# Notebook: a minibinder for a RanBP2-type domain protein

The target is a RanBP2-type domain-containing protein from Gammaproteobacteria, and the binder is an 86-residue helical minibinder. All of this is in silico: structures and outcomes alike were computed by a model judging the interface, not measured.

Target sequence: MKQIYTHENIVILHSVRNILAMNDIESFVKNEHTIPAGARHGINNIFHELWILNDQDYDKAAALIDTEIENPIVRDPWVCGDCNEENEGSFDVCWKCQSVPA

Starting binder sequence: SALIREVRRQLETIRKMAEQGKSEEDIMRAVLTVQSTMIEAKREGRFTKREAREIARLIRRVAREELLKRLLSYAMKVVKVVLRNQ

Co-folded model of the target and the binder:
Amino acid sequence: MKQIYTHENIVILHSVRNILAMNDIESFVKNEHTIPAGARHGINNIFHELWILNDQDYDKAAALIDTEIENPIVRDPWVCGDCNEENEGSFDVCWKCQSVPA
Amino acid sequence: SALIREVRRQLETIRKMAEQGKSEEDIMRAVLTVQSTMIEAKREGRFTKREAREIARLIRRVAREELLKRLLSYAMKVVKVVLRNQ
């Protein structure tokens, strides 16, 4: 098991876990039960941890988090030349007709 | 299909939460539920590219403001996996 990601918002961490699950990577959230009463004063940031179960998945998981979450290719929104549908900048093919940008 | 009907209902709930001024955290928990529904469908082998295209369309229709665009991008990331043929 290896730690792969941390975030102070537990809901975001579970969302990242779900993205890994879609890519057939098993992971679990650690420390989601460990919020001491003192930490609930808002003066301590508790970072929740996402851990990869199978060490063989670590490099794939790290690459996915890098490309999808932390450093996505940032593009302006674009309009598909074939079907005129607006696409987010993160789409590298049209979501509607799957045509590639010119 | 049962997946599209369930996701449509979940997205309508998210739209209403945004209209009612619910907190970002409450809305994101609802987004997490949308992700979980799609992941379960994929695990059952019942999440097709056709359904992914329809769900993407539904998400875009609901994501009319910057808050929802940002939060629903997490659901869209799940949809994109199916569309990228993974």
């Amino acid at each position: 098991m290896k730690q792969i990601y941390t975030h102070e918002n537990i809901v975001i961490l579970h969302s990242v876990r779900n993205i890994l699950a879609m890519n057939d990577i098993e992971s679990f959230v650690k420390n989601e039960h460990t919020i001491p009463a003192g930490a609930r004063h808002g003066i301590n940031n508790i970072f929740h941890e996402l851990w990869i179960l199978n060490d063989q998945d670590y490099d794939k998981a790290a690459a996915l988090i890098d490309t999808e979450i932390e450093n996505p290719i940032v593009r302006d929104p674009w309009v598909c030349g074939d079907c005129n549908e607006e696409n987010e900048g993160s789409f590298d093919v049209c979501w509607k007709c799957q045509s590639v940008p010119a | 299909s049962a997946l599209i009907r369930e996701v449509r209902r979940q997205l309508e709930t998210i739209r209403k939460m945004a209209e009612q001024g619910k907190s970002e955290e409450d809305i994101m928990r609802a987004v997490l539920t949308v992700q979980s529904t799609m992941i379960e469908a994929k695990r059952e082998g019942r999440f097709t590219k056709r359904e992914a295209r329809e769900i993407a369309r539904l998400i875009r229709r609901v994501a009319r403001e910057e808050l929802l665009k940002r939060l629903l991008s997490y659901a869209m990331k799940v949809v994109k996996v199916v569309l990228r043929n993974q």

The site had two parts. One was a helical surface on the target, running from V11 through H14, S15 and N18 to M22, with E68 and I69 beside it. The other was a loop region around E88, F91, D92, W95 and Q98. In the starting model, binder helix 2 lay along the first part, with L32, Q35 and I39 facing the target. Helix 3 met W95 through A56, R57 and R60. Helix 4 touched both parts, with V78 against M22 and R84 paired with the acidic E68 and D92.

## Step 1: E25S + V78P

The E25S + V78P change was predicted to hurt binding, so the starting design stayed the best design so far. On helix 2, E25 had only grazed the target's V11. On helix 4, V78 had rested against M22. The model placed neither new residue with confidence, so no new contacts can be read. Proline often disturbs a helix, which may have mattered at 78, but the pair was not separated.

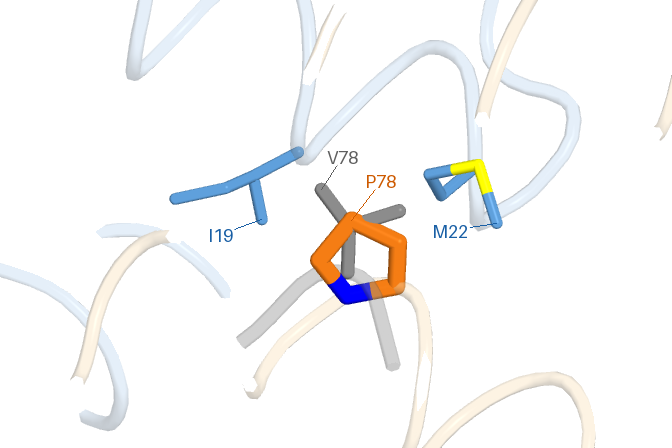
Close-up of V78P, with the old side chain in gray, the new one in orange and the target's I19 and M22 in blue. Throughout, dashed lines are the polar contacts of just the one model drawn; the text counts only contacts that most of the models share.

## Step 2: L32V

Outcome of L32V: predicted to stabilize the complex with the target, and the replacement was carried forward. L32, on helix 2, had touched the target's V11, H14 and S15; V32 kept only S15. Elsewhere, the binder's R53 now met K96 and L83 met W95. The smaller side chain may have eased crowding, though the residue's own contacts shrank and do not explain the gain.

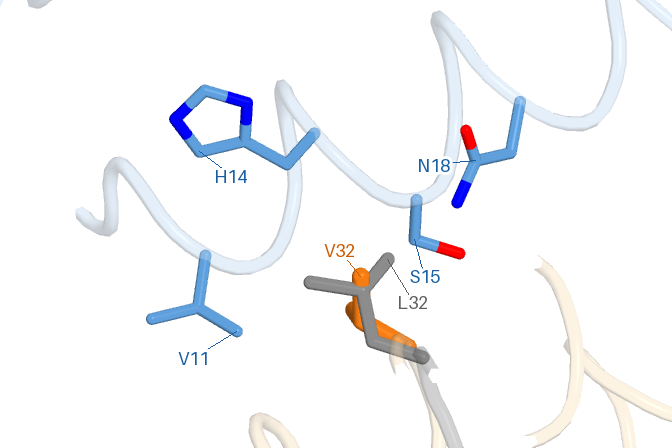
Close-up of L32V beside the target's V11, H14, S15 and N18.

## Step 3: E25N + I39V

The binder was changed by E25N + I39V. What followed for binding was a predicted enhancement over the best design so far, and both replacements were kept. Both sit on helix 2. E25 had leaned on the target's V11, while N25 hydrogen-bonded to N9. I39 had packed against N18 and M22; V39 held both and added A21. Nearby, V32 regained H14, S36 hydrogen-bonded to N18 and F47 reached M22. An uncharged polar side chain plausibly suits N9, but the credit cannot be divided between the two.

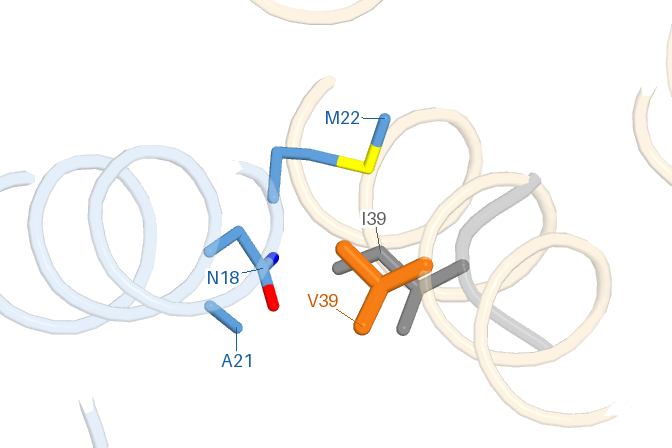
Close-up of I39V beside the target's N18, A21 and M22.

## Step 4: R60K

The R60K change was predicted to be neutral for binding, and R60 stayed in the best design so far. This helix 3 residue lay against the target's W95. K60 did the same, and its side chain added a hydrogen bond to the backbone of E86. Both residues are long and positively charged, which probably explains the small difference.

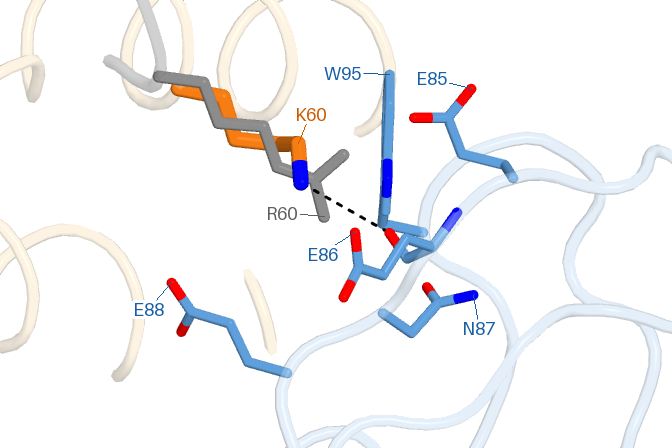
Close-up of R60K beside the target's E85, E86, N87, E88 and W95.

## Step 5: I4V + V39I

Outcome of I4V + V39I: predicted to destabilize the complex with the target, so neither replacement was kept. Position 4, on helix 1, had no steady target contact before or after. On helix 2, V39 had packed against the target's N18, A21 and M22; I39 lost A21. V32 also let go of H14, and F47 of M22. The bulkier isoleucine may have fitted this surface less well, though I4V was changed alongside it.

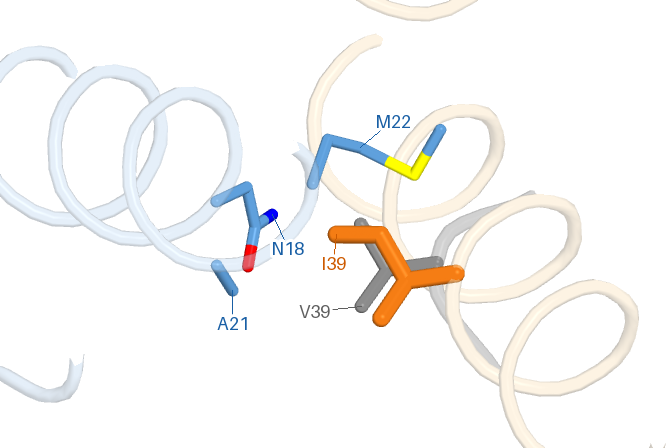
Close-up of V39I beside the target's N18, A21 and M22.

## Step 6: Q35N + R84G

The binder was changed by Q35N + R84G. What followed for binding was a predicted impairment, and the best design so far stood. On helix 2, Q35 had hydrogen-bonded to the target's S15 and N18; N35 merely packed against N18. On helix 4, R84 had formed salt bridges with E68 and D92 and touched V93; G84 had no steady contact. K77 also lost I69. In partial exchange, Y74 met S15, while N85 packed on F91 and bonded to the backbone of V93. Glycine has no side chain to carry a charge, a likely cost beside two acids, but the two losses cannot be weighed separately.

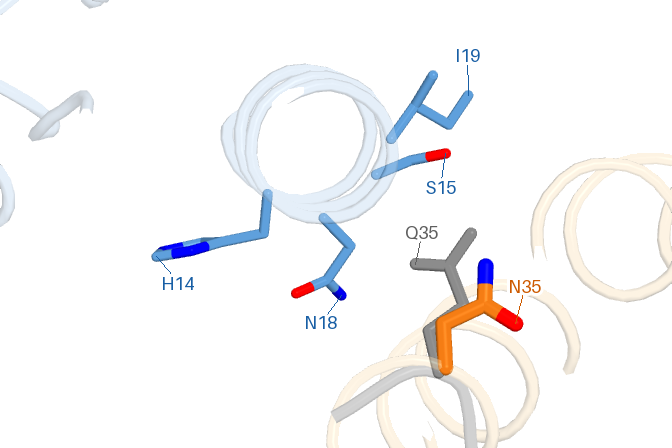
Close-up of Q35N beside the target's H14, S15, N18 and I19.

## Step 7: K77S + L83F

The K77S + L83F change was predicted to be neutral for binding, so it was not carried forward. Both positions are on helix 4. K77 had packed on the target's I19 and I69 and bonded to the backbone of E68; S77 kept I19 and hydrogen-bonded to E68. L83 had touched W95 and Q98, whereas F83 met F91 and W95. V78 also reached I19, and V81 reached N23. Contacts were exchanged more than lost, which fits the flat result.

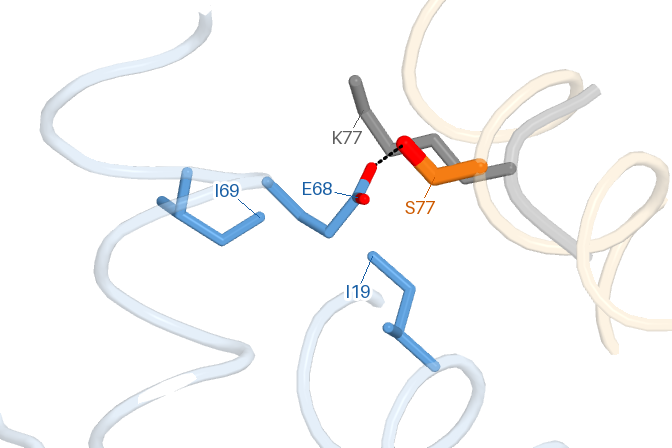
Close-up of K77S beside the target's I19, E68 and I69.

## Step 8: S36M + R53L

Outcome of S36M + R53L: predicted to leave the complex with the target unchanged, and the best design so far was retained. On helix 2, S36 had hydrogen-bonded to the target's N18, which M36 only brushed. On helix 3, R53 had packed against K96, while L53 turned to W95. M76 gained E88 and V32 lost H14. Taking a positive charge away from K96 may have helped offset the lost hydrogen bond, but the pair leaves this open.

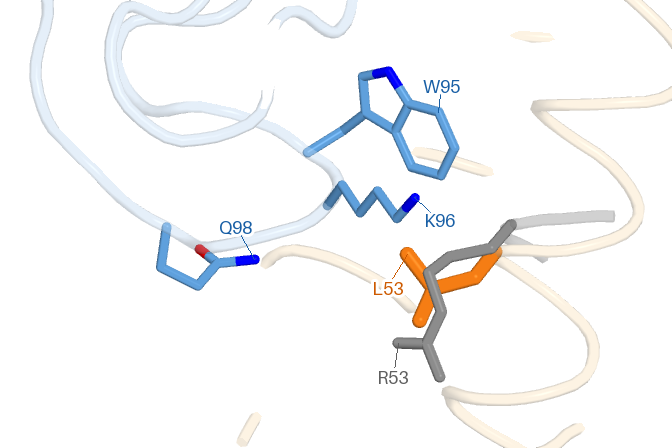
Close-up of R53L beside the target's W95, K96 and Q98.

## Step 9: E66P

The binder was changed by E66P. What followed for binding was no predicted net effect, and E66 remained. This helix 4 residue had no steady target contact, and neither did P66. The one recorded shift was A56 settling against the target's W95. With no direct contact at stake, little change is unsurprising.

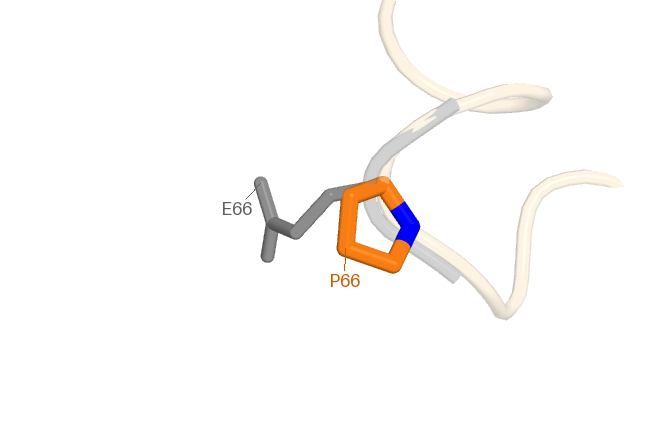
Close-up of E66P, where no target residue is close enough to be drawn.

## Step 10: R57K

The R57K change was predicted to be neutral for binding, leaving the best design so far as it was. On helix 3, R57 lay against the target's W95, and K57 did too. Charge and approximate length were preserved, which probably accounts for the result.

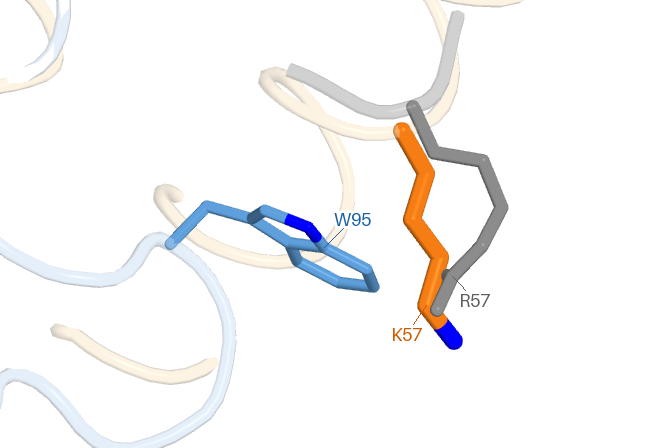
Close-up of R57K beside the target's W95.

## Step 11: V32Q

Outcome of V32Q: predicted to destabilize the complex with the target, so V32 was kept. This helix 2 valine had touched the target's H14 and S15, and its backbone had hydrogen-bonded to N18. Q32 retained only H14, although Y74 picked up S15. The longer, polar side chain seems a poorer match here than compact, nonpolar valine.

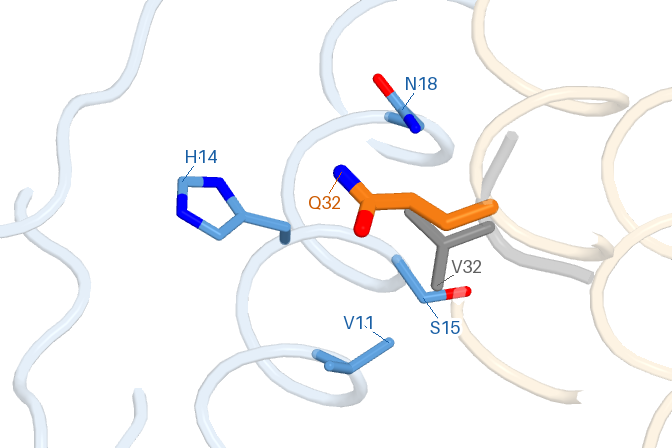
Close-up of V32Q beside the target's V11, H14, S15 and N18.

## Step 12: V78Q

The binder was changed by V78Q. What followed for binding was a predicted enhancement, and Q78 joined the best design so far. On helix 4, V78 had met only the target's M22; Q78 touched N18, I19 and M22. Q35 also moved a hydrogen bond from N18 to the backbone of S15. A polar side chain probably sits more comfortably beside N18 than valine does.

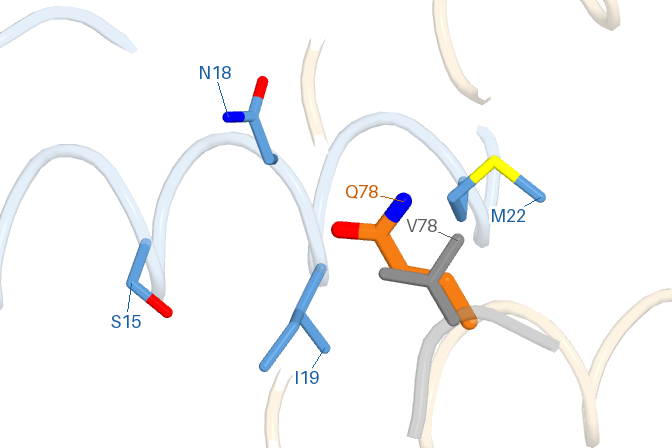
Close-up of V78Q beside the target's S15, N18, I19 and M22.

## Step 13: V81Q

The V81Q change was predicted to be neutral for binding, and V81 stayed. This helix 4 residue had packed on the target's M22. Q81 kept that contact and added hydrogen bonds to the backbone of M22 and to N23. The contacts do not explain why these additions brought no predicted gain.

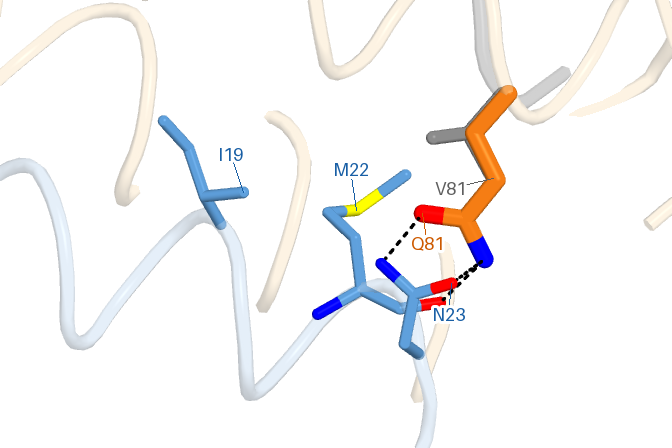
Close-up of V81Q beside the target's I19, M22 and N23.

## Step 14: N25E + Q35N

Outcome of N25E + Q35N: predicted to strongly destabilize the complex with the target, and the best design so far was unchanged. Both residues are on helix 2. N25 had hydrogen-bonded to the target's N9; E25 only skimmed N9 and V11. Q35 had hydrogen-bonded to S15, including its backbone, while N35 just packed on N18. M28 lost I12, V32 lost H14 and K77 lost I69, though K77 gained a salt bridge with E68. Asparagine is shorter than glutamine and may not reach S15, but the large drop belongs to the pair.

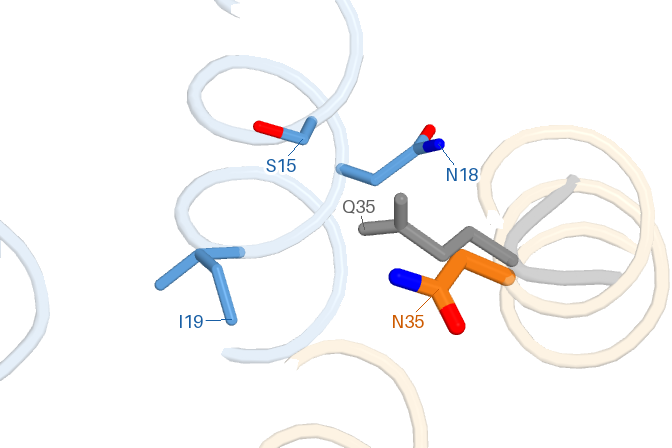
Close-up of Q35N beside the target's S15, N18 and I19.

## Step 15: M38H + A56E

The binder was changed by M38H + A56E. What followed for binding was a large predicted impairment, so both replacements were dropped. On helix 2, M38 had barely met the target's M22. On helix 3, A56 had sat against W95. Neither new residue was placed confidently, so their contacts are unknown. A larger, charged glutamate may have crowded the space beside W95, but the share due to M38H is unresolved.

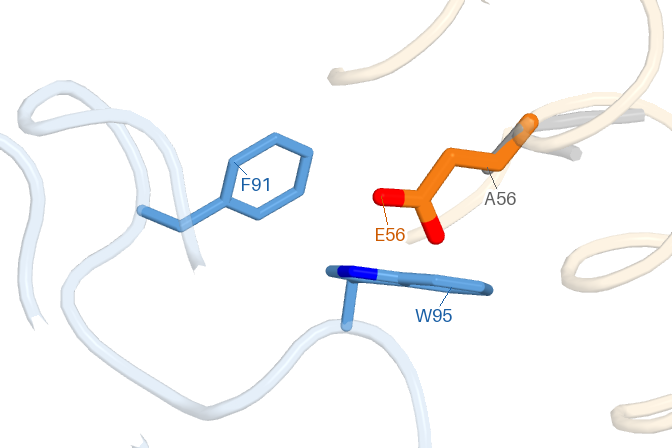
Close-up of A56E, the variant laid onto the earlier design's pose, beside the target's F91 and W95.

## Step 16: D26E + Y74F

The D26E + Y74F change was predicted to be neutral for binding, and the best design so far was kept. D26, on helix 2, had no steady target contact, nor did E26. On helix 4, Y74 and F74 both packed on the target's I69. The aromatic ring was preserved, which probably matters more here than the lost hydroxyl.

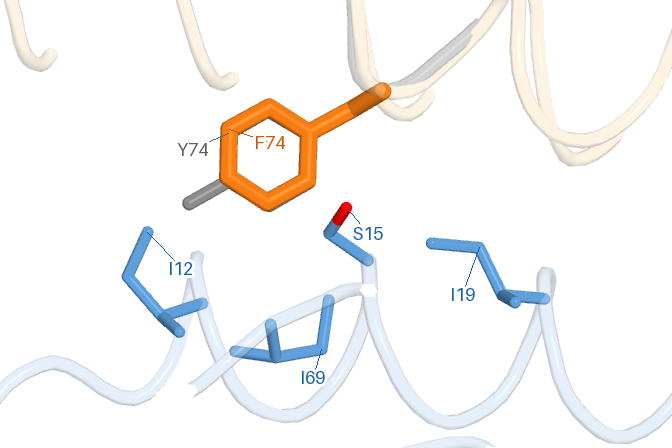
Close-up of Y74F beside the target's I12, S15, I19 and I69.

## Step 17: V32P

Outcome of V32P: predicted to destabilize the complex with the target, so V32 again remained. On helix 2, V32 had touched the target's H14 and S15; P32 touched V11 instead. Y74 gained S15 and I19, but N25 lost its hydrogen bond to N9. Proline is a poor fit for most helices, and a disturbed helix 2 could explain the loss.

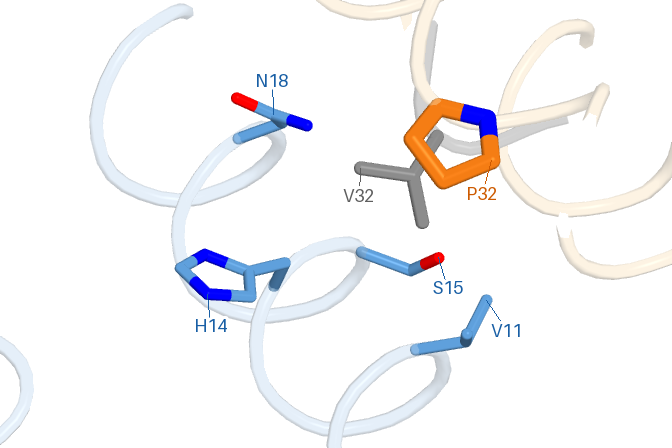
Close-up of V32P beside the target's V11, H14, S15 and N18.

## Step 18: R60F + Q78S

The binder was changed by R60F + Q78S. What followed for binding was a predicted enhancement, and both replacements entered the best design so far. On helix 3, R60 had packed on the target's W95; F60 met F91, C94 and W95. On helix 4, Q78 had packed on N18, I19 and M22, which S78 only grazed. R53 moved from K96 to Q98, R57 left W95 to pack on and hydrogen-bond to Q98, and K77 lost I69. An aromatic ring plausibly suits the neighborhood of F91 and W95, but the effect of Q78S was not isolated.

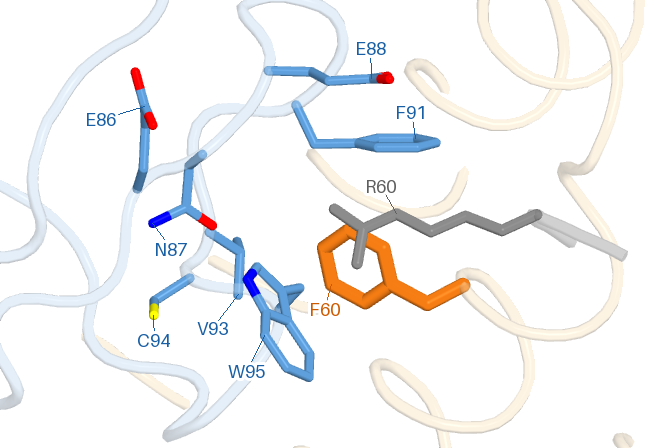
Close-up of R60F beside the target's E86, N87, E88, F91, V93, C94 and W95.

## Step 19: F60K + S78L

The F60K + S78L change was predicted to hurt binding, so F60 and S78 were retained. F60 had packed on the target's F91, C94 and W95. K60 gave these up for a salt bridge with E85 and a hydrogen bond to the backbone of E86. On helix 4, S78 had made only light contact with N18, I19 and M22, while L78 packed on I19 and M22. Q35 moved a hydrogen bond from the backbone of S15 to N18, R53 returned from Q98 to K96, R57 lost its hydrogen bond to Q98, and A56 gained W95. The lost aromatic packing may have outweighed the new charge pairing, though both positions changed.

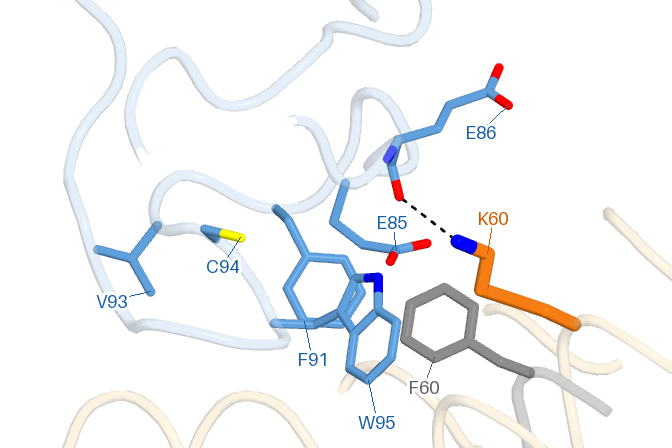
Close-up of F60K beside the target's E85, E86, F91, V93, C94 and W95.

## The best design and what the target wants

The overall best was the design from step 18, predicted to bind far better than the start. It carried E25N, L32V, I39V, R60F and V78S.

Final binder sequence: SALIREVRRQLETIRKMAEQGKSENDIMRAVVTVQSTMVEAKREGRFTKREAREIARLIFRVAREELLKRLLSYAMKSVKVVLRNQ

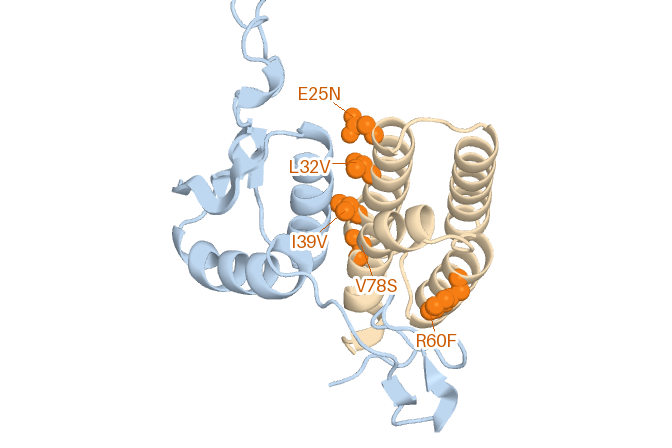
The whole final complex, with the target in pale blue, the binder in pale orange and the side chains that differ from the start as orange spheres.

Along the target's helical surface, the predictions favor a closely fitted helix 2. Position 32 gave the clearest lesson: compact, nonpolar valine beat leucine, glutamine and proline, each compared singly. Valine also looked better than isoleucine at 39, near N18, A21 and M22, and asparagine better than glutamate at 25, near N9, but those replacements always came with others. Glutamine at 35 is worth keeping for its hydrogen bonds to S15; asparagine there appeared in two losing pairs, never alone.

At 78, facing N18, I19 and M22, a polar side chain is favored. Glutamine beat valine on its own, serine was part of a winning pair, and proline and leucine each belonged to losing pairs.

Around F91, C94 and W95, the predictions lean toward an aromatic side chain at 60. Phenylalanine arrived in a gain and left in a loss, each time with a change at 78, while arginine and lysine were equivalent. Position 56 is best left small, since glutamate there was part of a heavy predicted loss.

Lysines at 42, 69, 77 and 80 were modelled in salt bridges with the target's acidic D24, E68, E88 and D92. Keeping positive charge there is sensible, though K77S cost nothing in its pair, and the other three were never varied. Replacements at 57, 74 and 81 that kept the main packing contact were neutral. Above all, the predictions advise against proline at 32 and, more tentatively, against shortening Q35 or crowding W95 from position 56.